A histidine, flanked by a phenylalanine and an isoleucine, sits where a loop runs into a strand at the binding site of the target, a SapC family protein from Alteromonadaceae. The binder is a nanobody (VHH). All structures and binding outcomes here are computed from modelled interfaces, not measured.

Target sequence: MNANYVALNADIHKNKKIKEITNFEHAKNFHIASITMDEFGMASTSYPIVFLRNEDKSVSAATILGLEPEQNLFIDDAGKWTVSYIPSIVRRYPFSLVRTSPDSEEMALCVNDDKSLINDKFGIDLFKSDGSPSAQVLKVQQFLAHIHNMQYRSKDFFQLLDNIGLFSEKALEFQQDGEAKSIGGFMVIDYEKLRSLSDEDFIKLRKVDSGLECIHIHLGSLNQMQNLVRLNTIKKAK

Starting nanobody: EVQLVESGGGVVQPGGSLRLSCVASRITLDGISMAWYRQTPGNQRDWLATIYDFGFTFYADSVKGRFTVSRDNAKNTVYLQMNSLRPEDTALYYCRDYDFDYWGQGTLVTVSS

Numbering is sequential along each chain and follows no antibody scheme. Each variant mutates the incumbent, the best design so far.

## Variant 1: Y52T and D53W

The Y52T/D53W mutant looks like a large step backward in predicted binding. In the incumbent's CDR2, Tyr52 lies against target Phe30, His31 and Ile32 and hydrogen-bonds to His31, while binder Asp53 forms a salt bridge with target Arg92. The variant cannot be placed reliably, and the two mutations' effects cannot be separated here.

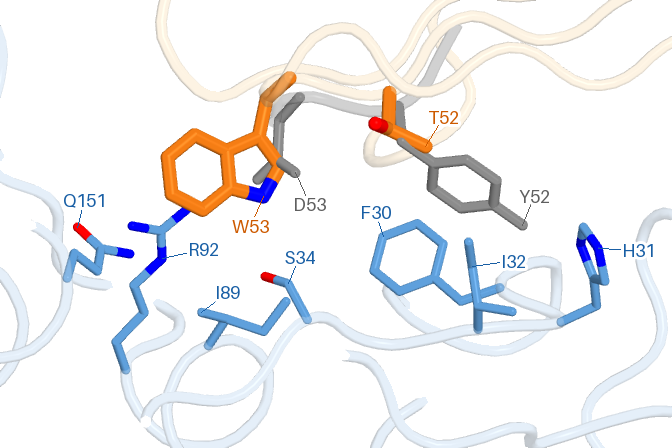
Y52T and D53W laid onto the incumbent's pose, with old side chains gray, new ones orange and target residues, including Phe30, His31 and Arg92, blue. Dashes in these pictures mark polar contacts in a single prediction; only those that persist from model to model count as bonds in the text.

## Variant 2: Y98F

Y98F is expected to weaken binding. This CDR3 ring still meets target Asn29, Phe30 and Glu70, but without its hydroxyl it cannot hydrogen-bond to Glu70. That loss probably contributes, although binder Tyr37 and Phe100 also lose packing.

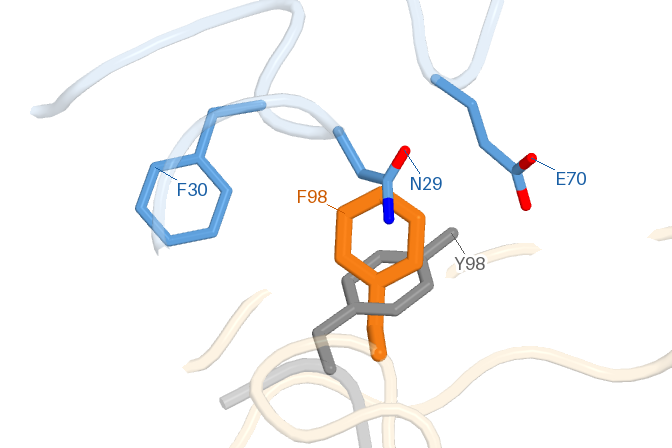
Y98F beside target Asn29, Phe30 and Glu70.

## Variant 3: G55Y

With G55Y included, the binder is predicted to fall far short of the incumbent. Gly55 in CDR2 makes a backbone hydrogen bond with target Glu55, whereas the variant has no dependable binding mode. Tyrosine may suit the loop's geometry poorly.

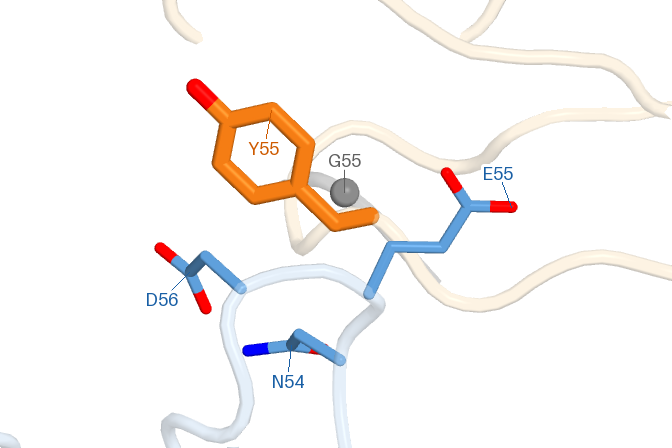
G55Y near target Asn54, Glu55 and Asp56.

## Variant 4: Y52V

Once Y52V is in the sequence, computed affinity is much lower. No convincing complex emerges, even with binder Asp53 intact. Short and lacking a hydroxyl, valine presumably cannot replace tyrosine's packing and hydrogen bonding around target His31.

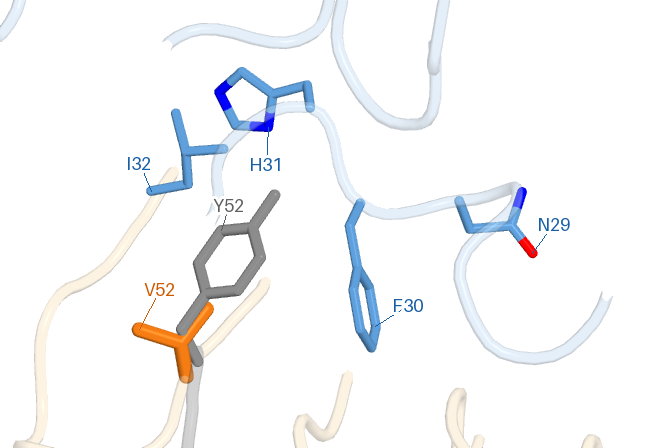
Y52V laid onto the incumbent's pose, with target Asn29, Phe30, His31 and Ile32.

## Variant 5: F58A

Carrying F58A, the modelled binder engages the target about as before, and the incumbent stands. This CDR2 position gives up its packing against target His31 and Pro69, and binder Tyr52 loses part of its hold on that histidine. New contacts, including binder Thr57 with target Glu55, may compensate.

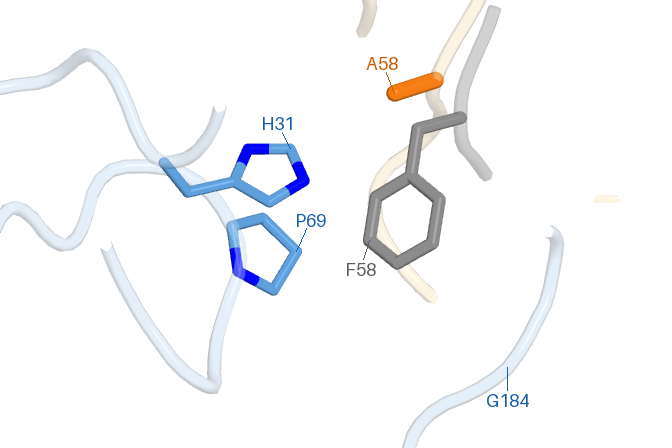
F58A with target His31, Pro69 and Gly184.

## Variant 6: F56Y and D99F

The F56Y/D99F mutant looks like an improvement in predicted binding and becomes the incumbent. In CDR2, Tyr56 preserves the packing against target Ile32 and Leu52, and trades a backbone hydrogen bond to target Asn54 for a bond to the target's Gly185 backbone.

In CDR3, Asp99 only grazes target His26 and Phe30. Its replacement, Phe99, rests against target Tyr93, Pro94, Phe95, Ser96 and Asn112, and its backbone hydrogen-bonds to that asparagine. Covering this partly nonpolar patch plausibly outweighs losses elsewhere, including binder Arg96's salt bridge with target Glu70, but neither mutation can be credited alone.

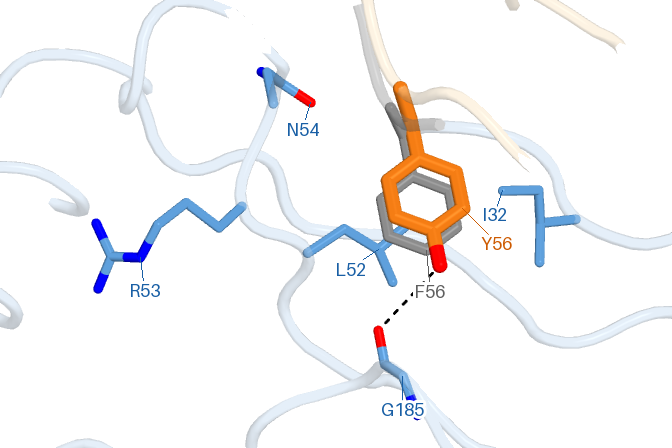
F56Y with target Ile32, Leu52, Asn54 and Gly185.

## Variant 7: F100N

F100N is expected to weaken binding greatly. Phe100 in CDR3 leans on target Asn112, whereas asparagine contacts and hydrogen-bonds to target Tyr5. The nanobody shifts, and its Tyr52 loses contact with target Phe30 and the His31 backbone. A large nonpolar residue here may help hold the overall orientation.

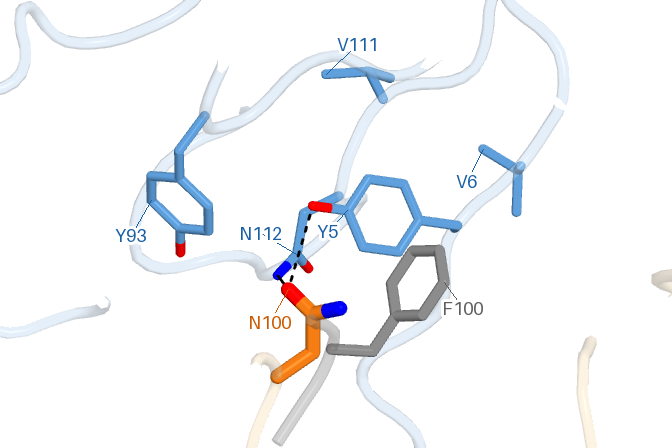
F100N with target Tyr5, Val6 and Asn112.

## Variant 8: R26N

As long as R26N is included, the binder is predicted to underperform the incumbent. Arg26 in CDR1 lies against target Asn4 and pairs backbone to backbone with target Tyr5, which asparagine merely brushes. The side chain apparently helps position the main chain for pairing.

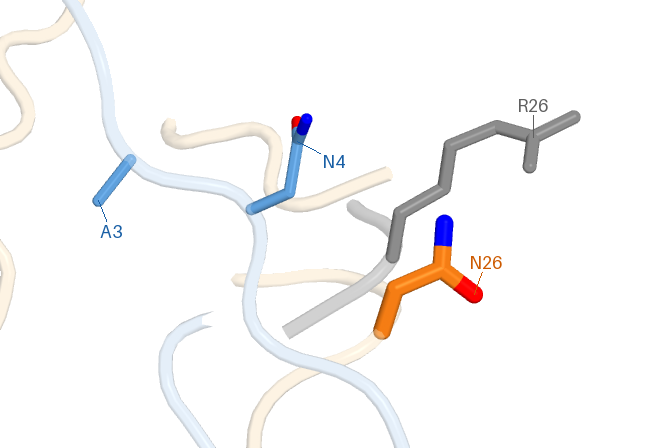
R26N beside target Ala3 and Asn4.

## Variant 9: G55N

With G55N in the sequence, computed affinity is essentially unchanged, and glycine is retained. Binder positions 54 and 55 lose their backbone hydrogen bonds to target Asn54 and Glu55, so these bonds appear dispensable. Asparagine can adopt backbone angles otherwise typical of glycine, which may explain why it is tolerated where tyrosine is not.

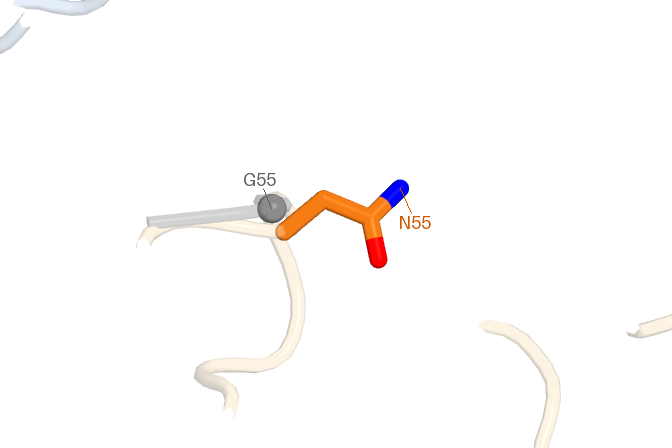
G55N, with no target residue close enough to draw.

## Variant 10: G55V

Bearing G55V, the binder is predicted to engage the target far less readily. Glycine pairs with target Glu55, but the valine variant finds no reliable placement. Because β-branching restricts the backbone, this supports a conformational requirement at binder position 55.

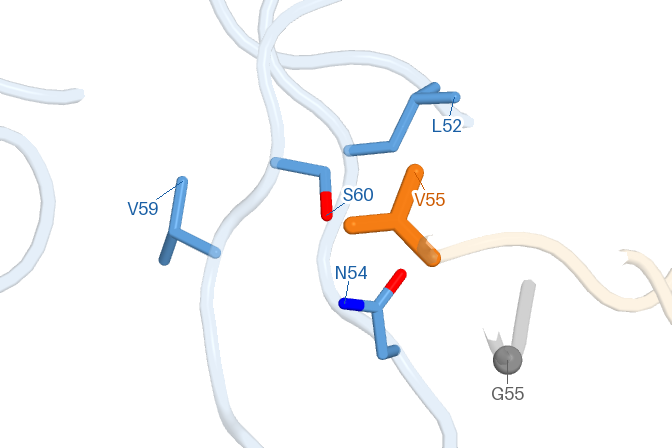
G55V laid onto the incumbent's pose, with target Leu52, Asn54, Val59 and Ser60.

## Variant 11: F100W

The F100W mutant looks neutral for predicted binding and is not carried forward. Tryptophan keeps the contact with target Asn112, reaches target Ala3, Tyr5 and Val111, and forms a backbone hydrogen bond with that alanine. Binder Phe99 loses its hydrogen bond to target Asn112, perhaps cancelling the gain.

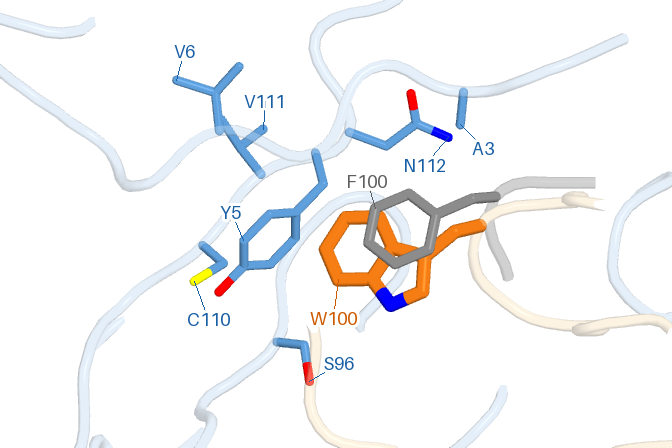
F100W among target Ala3, Tyr5, Val111 and Asn112.

## Variant 12: T57K

T57K is expected to weaken binding sharply. In CDR2, threonine's hydrogen bond to target Glu55 gives way to a salt bridge, while binder Gly55 loses its backbone bond to the same glutamate. G55N loses that bond without evident cost, so the contacts do not explain this result.

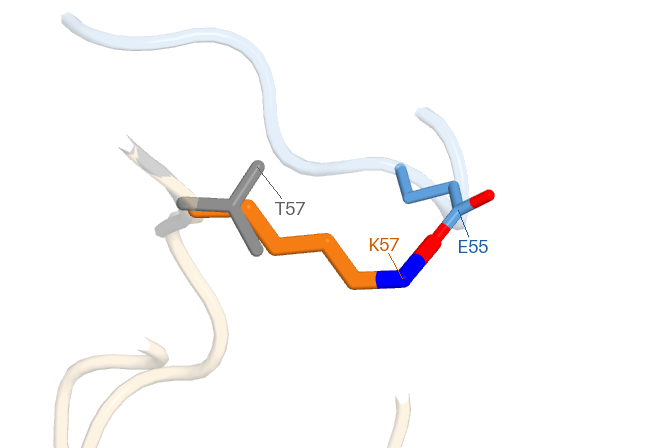
T57K beside target Glu55.

## Variant 13: I32F

With I32F included, the binder is predicted to outbind the incumbent, which it replaces. Isoleucine at this CDR1 position makes no consistent target contact, but phenylalanine reaches Ser96 and Val98 on a target strand. The ring probably extends the surface already covered by binder Phe99.

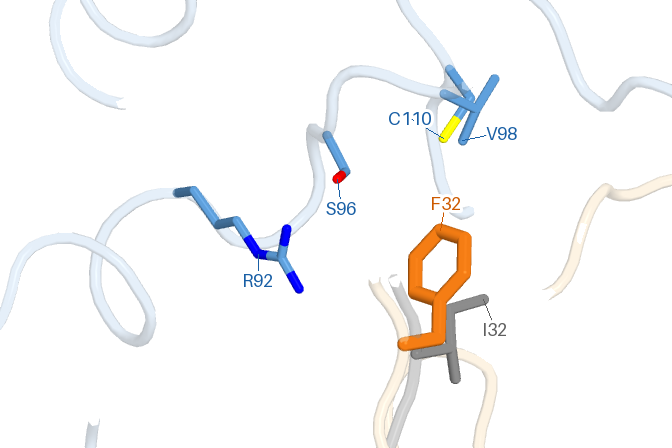
I32F with target Arg92, Ser96, Val98 and Cys110.

## Variant 14: I51Y

Once I51Y is in the sequence, computed affinity is higher, and the mutation is kept. Ile51 in CDR2 has no persistent contact with the target, whereas tyrosine settles against target Glu55. The added packing may account for the gain.

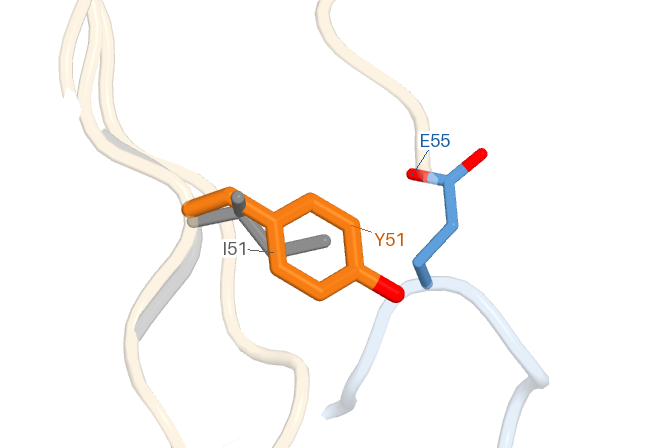
I51Y beside target Glu55.

## Variant 15: Y52V

Carrying Y52V, the updated binder is predicted to engage the target much less readily. Removing the tyrosine that spans target Phe30 to Ile32 again leaves no trustworthy complex. The mutations acquired since do not make up for it.

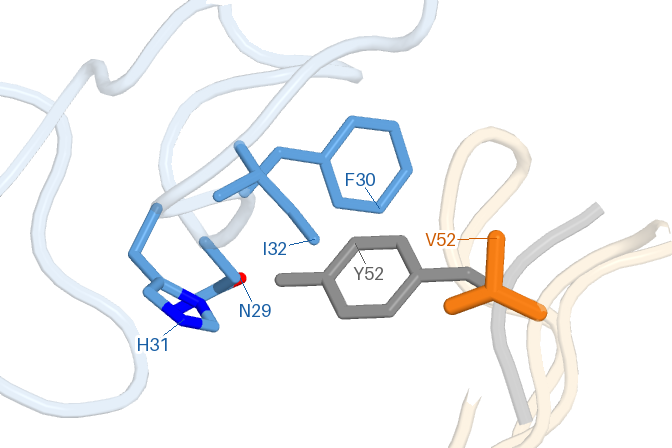
Y52V laid onto the current incumbent's pose, with target Asn29, Phe30, His31 and Ile32.

## Variant 16: F32D and F100I

The F32D/F100I mutant looks like a step backward in predicted binding. Binder Asp32 abandons target Ser96 and Val98 and only skims target Tyr5. Binder Ile100 keeps contact with target Asn112 and exchanges target Val6 for Ala3 and Tyr5. Binder Tyr51 and Phe99 also lose their packing against target Glu55 and Ser96, respectively. Replacing a ring with a charge near a valine is plausibly costly, but neither mutation is tested alone.

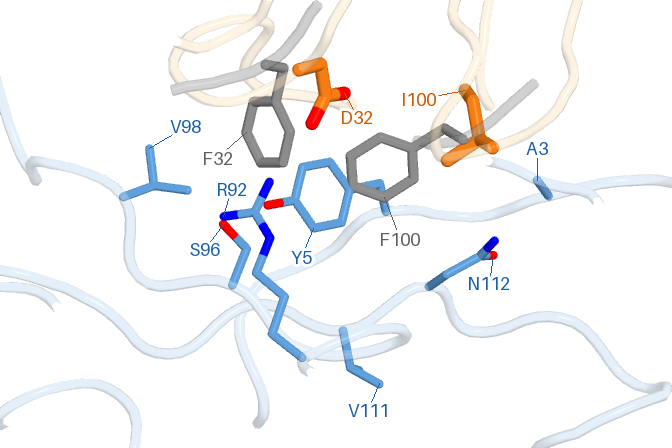
F32D and F100I with target Ala3, Tyr5, Ser96, Val98 and Asn112.

## Final design and site preferences

The best design is variant 14, which carries I32F, I51Y, F56Y and D99F. It is predicted to bind far better than the starting nanobody, through a confidently modelled interface.

Final sequence: EVQLVESGGGVVQPGGSLRLSCVASRITLDGFSMAWYRQTPGNQRDWLATYYDFGYTFYADSVKGRFTVSRDNAKNTVYLQMNSLRPEDTALYYCRDYFFDYWGQGTLVTVSS

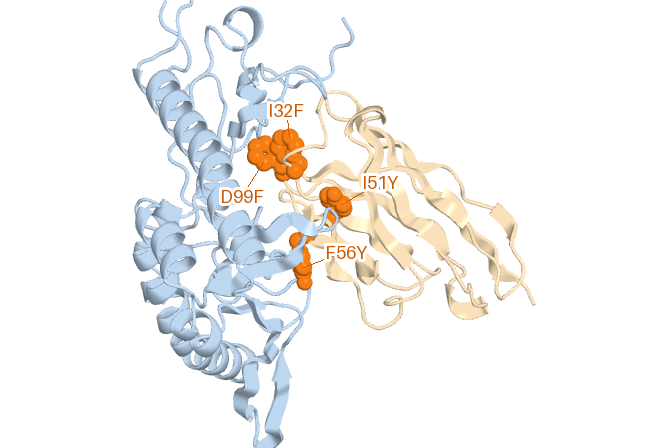
The whole final complex, with the target pale blue, the binder pale orange and side chains that differ from the start as orange spheres.

The predictions favor aromatic packing supported by specific polar contacts. In CDR2, they favor Tyr52 across target Phe30, His31 and Ile32, and Tyr51 against target Glu55. Binder Phe54 and Tyr56 cover target Ile32 and Leu52, and binder Asp53 pairs with target Arg92, although their separate contributions are untested.

In CDR1, they favor Phe32 against target Ser96 and Val98, and Arg26 with its backbone paired to the target's N-terminal segment. In CDR3, they favor Tyr98, whose hydroxyl reaches target Glu70, Phe99 (tested only together with Tyr56) over target Tyr93 to Ser96, and phenylalanine or tryptophan at position 100.

Binder position 58 tolerates alanine, and position 55 accepts glycine or asparagine. The models argue most strongly against valine at 52, tyrosine or valine at 55, lysine at 57 and asparagine at 100, even though the last two form new polar contacts with the target.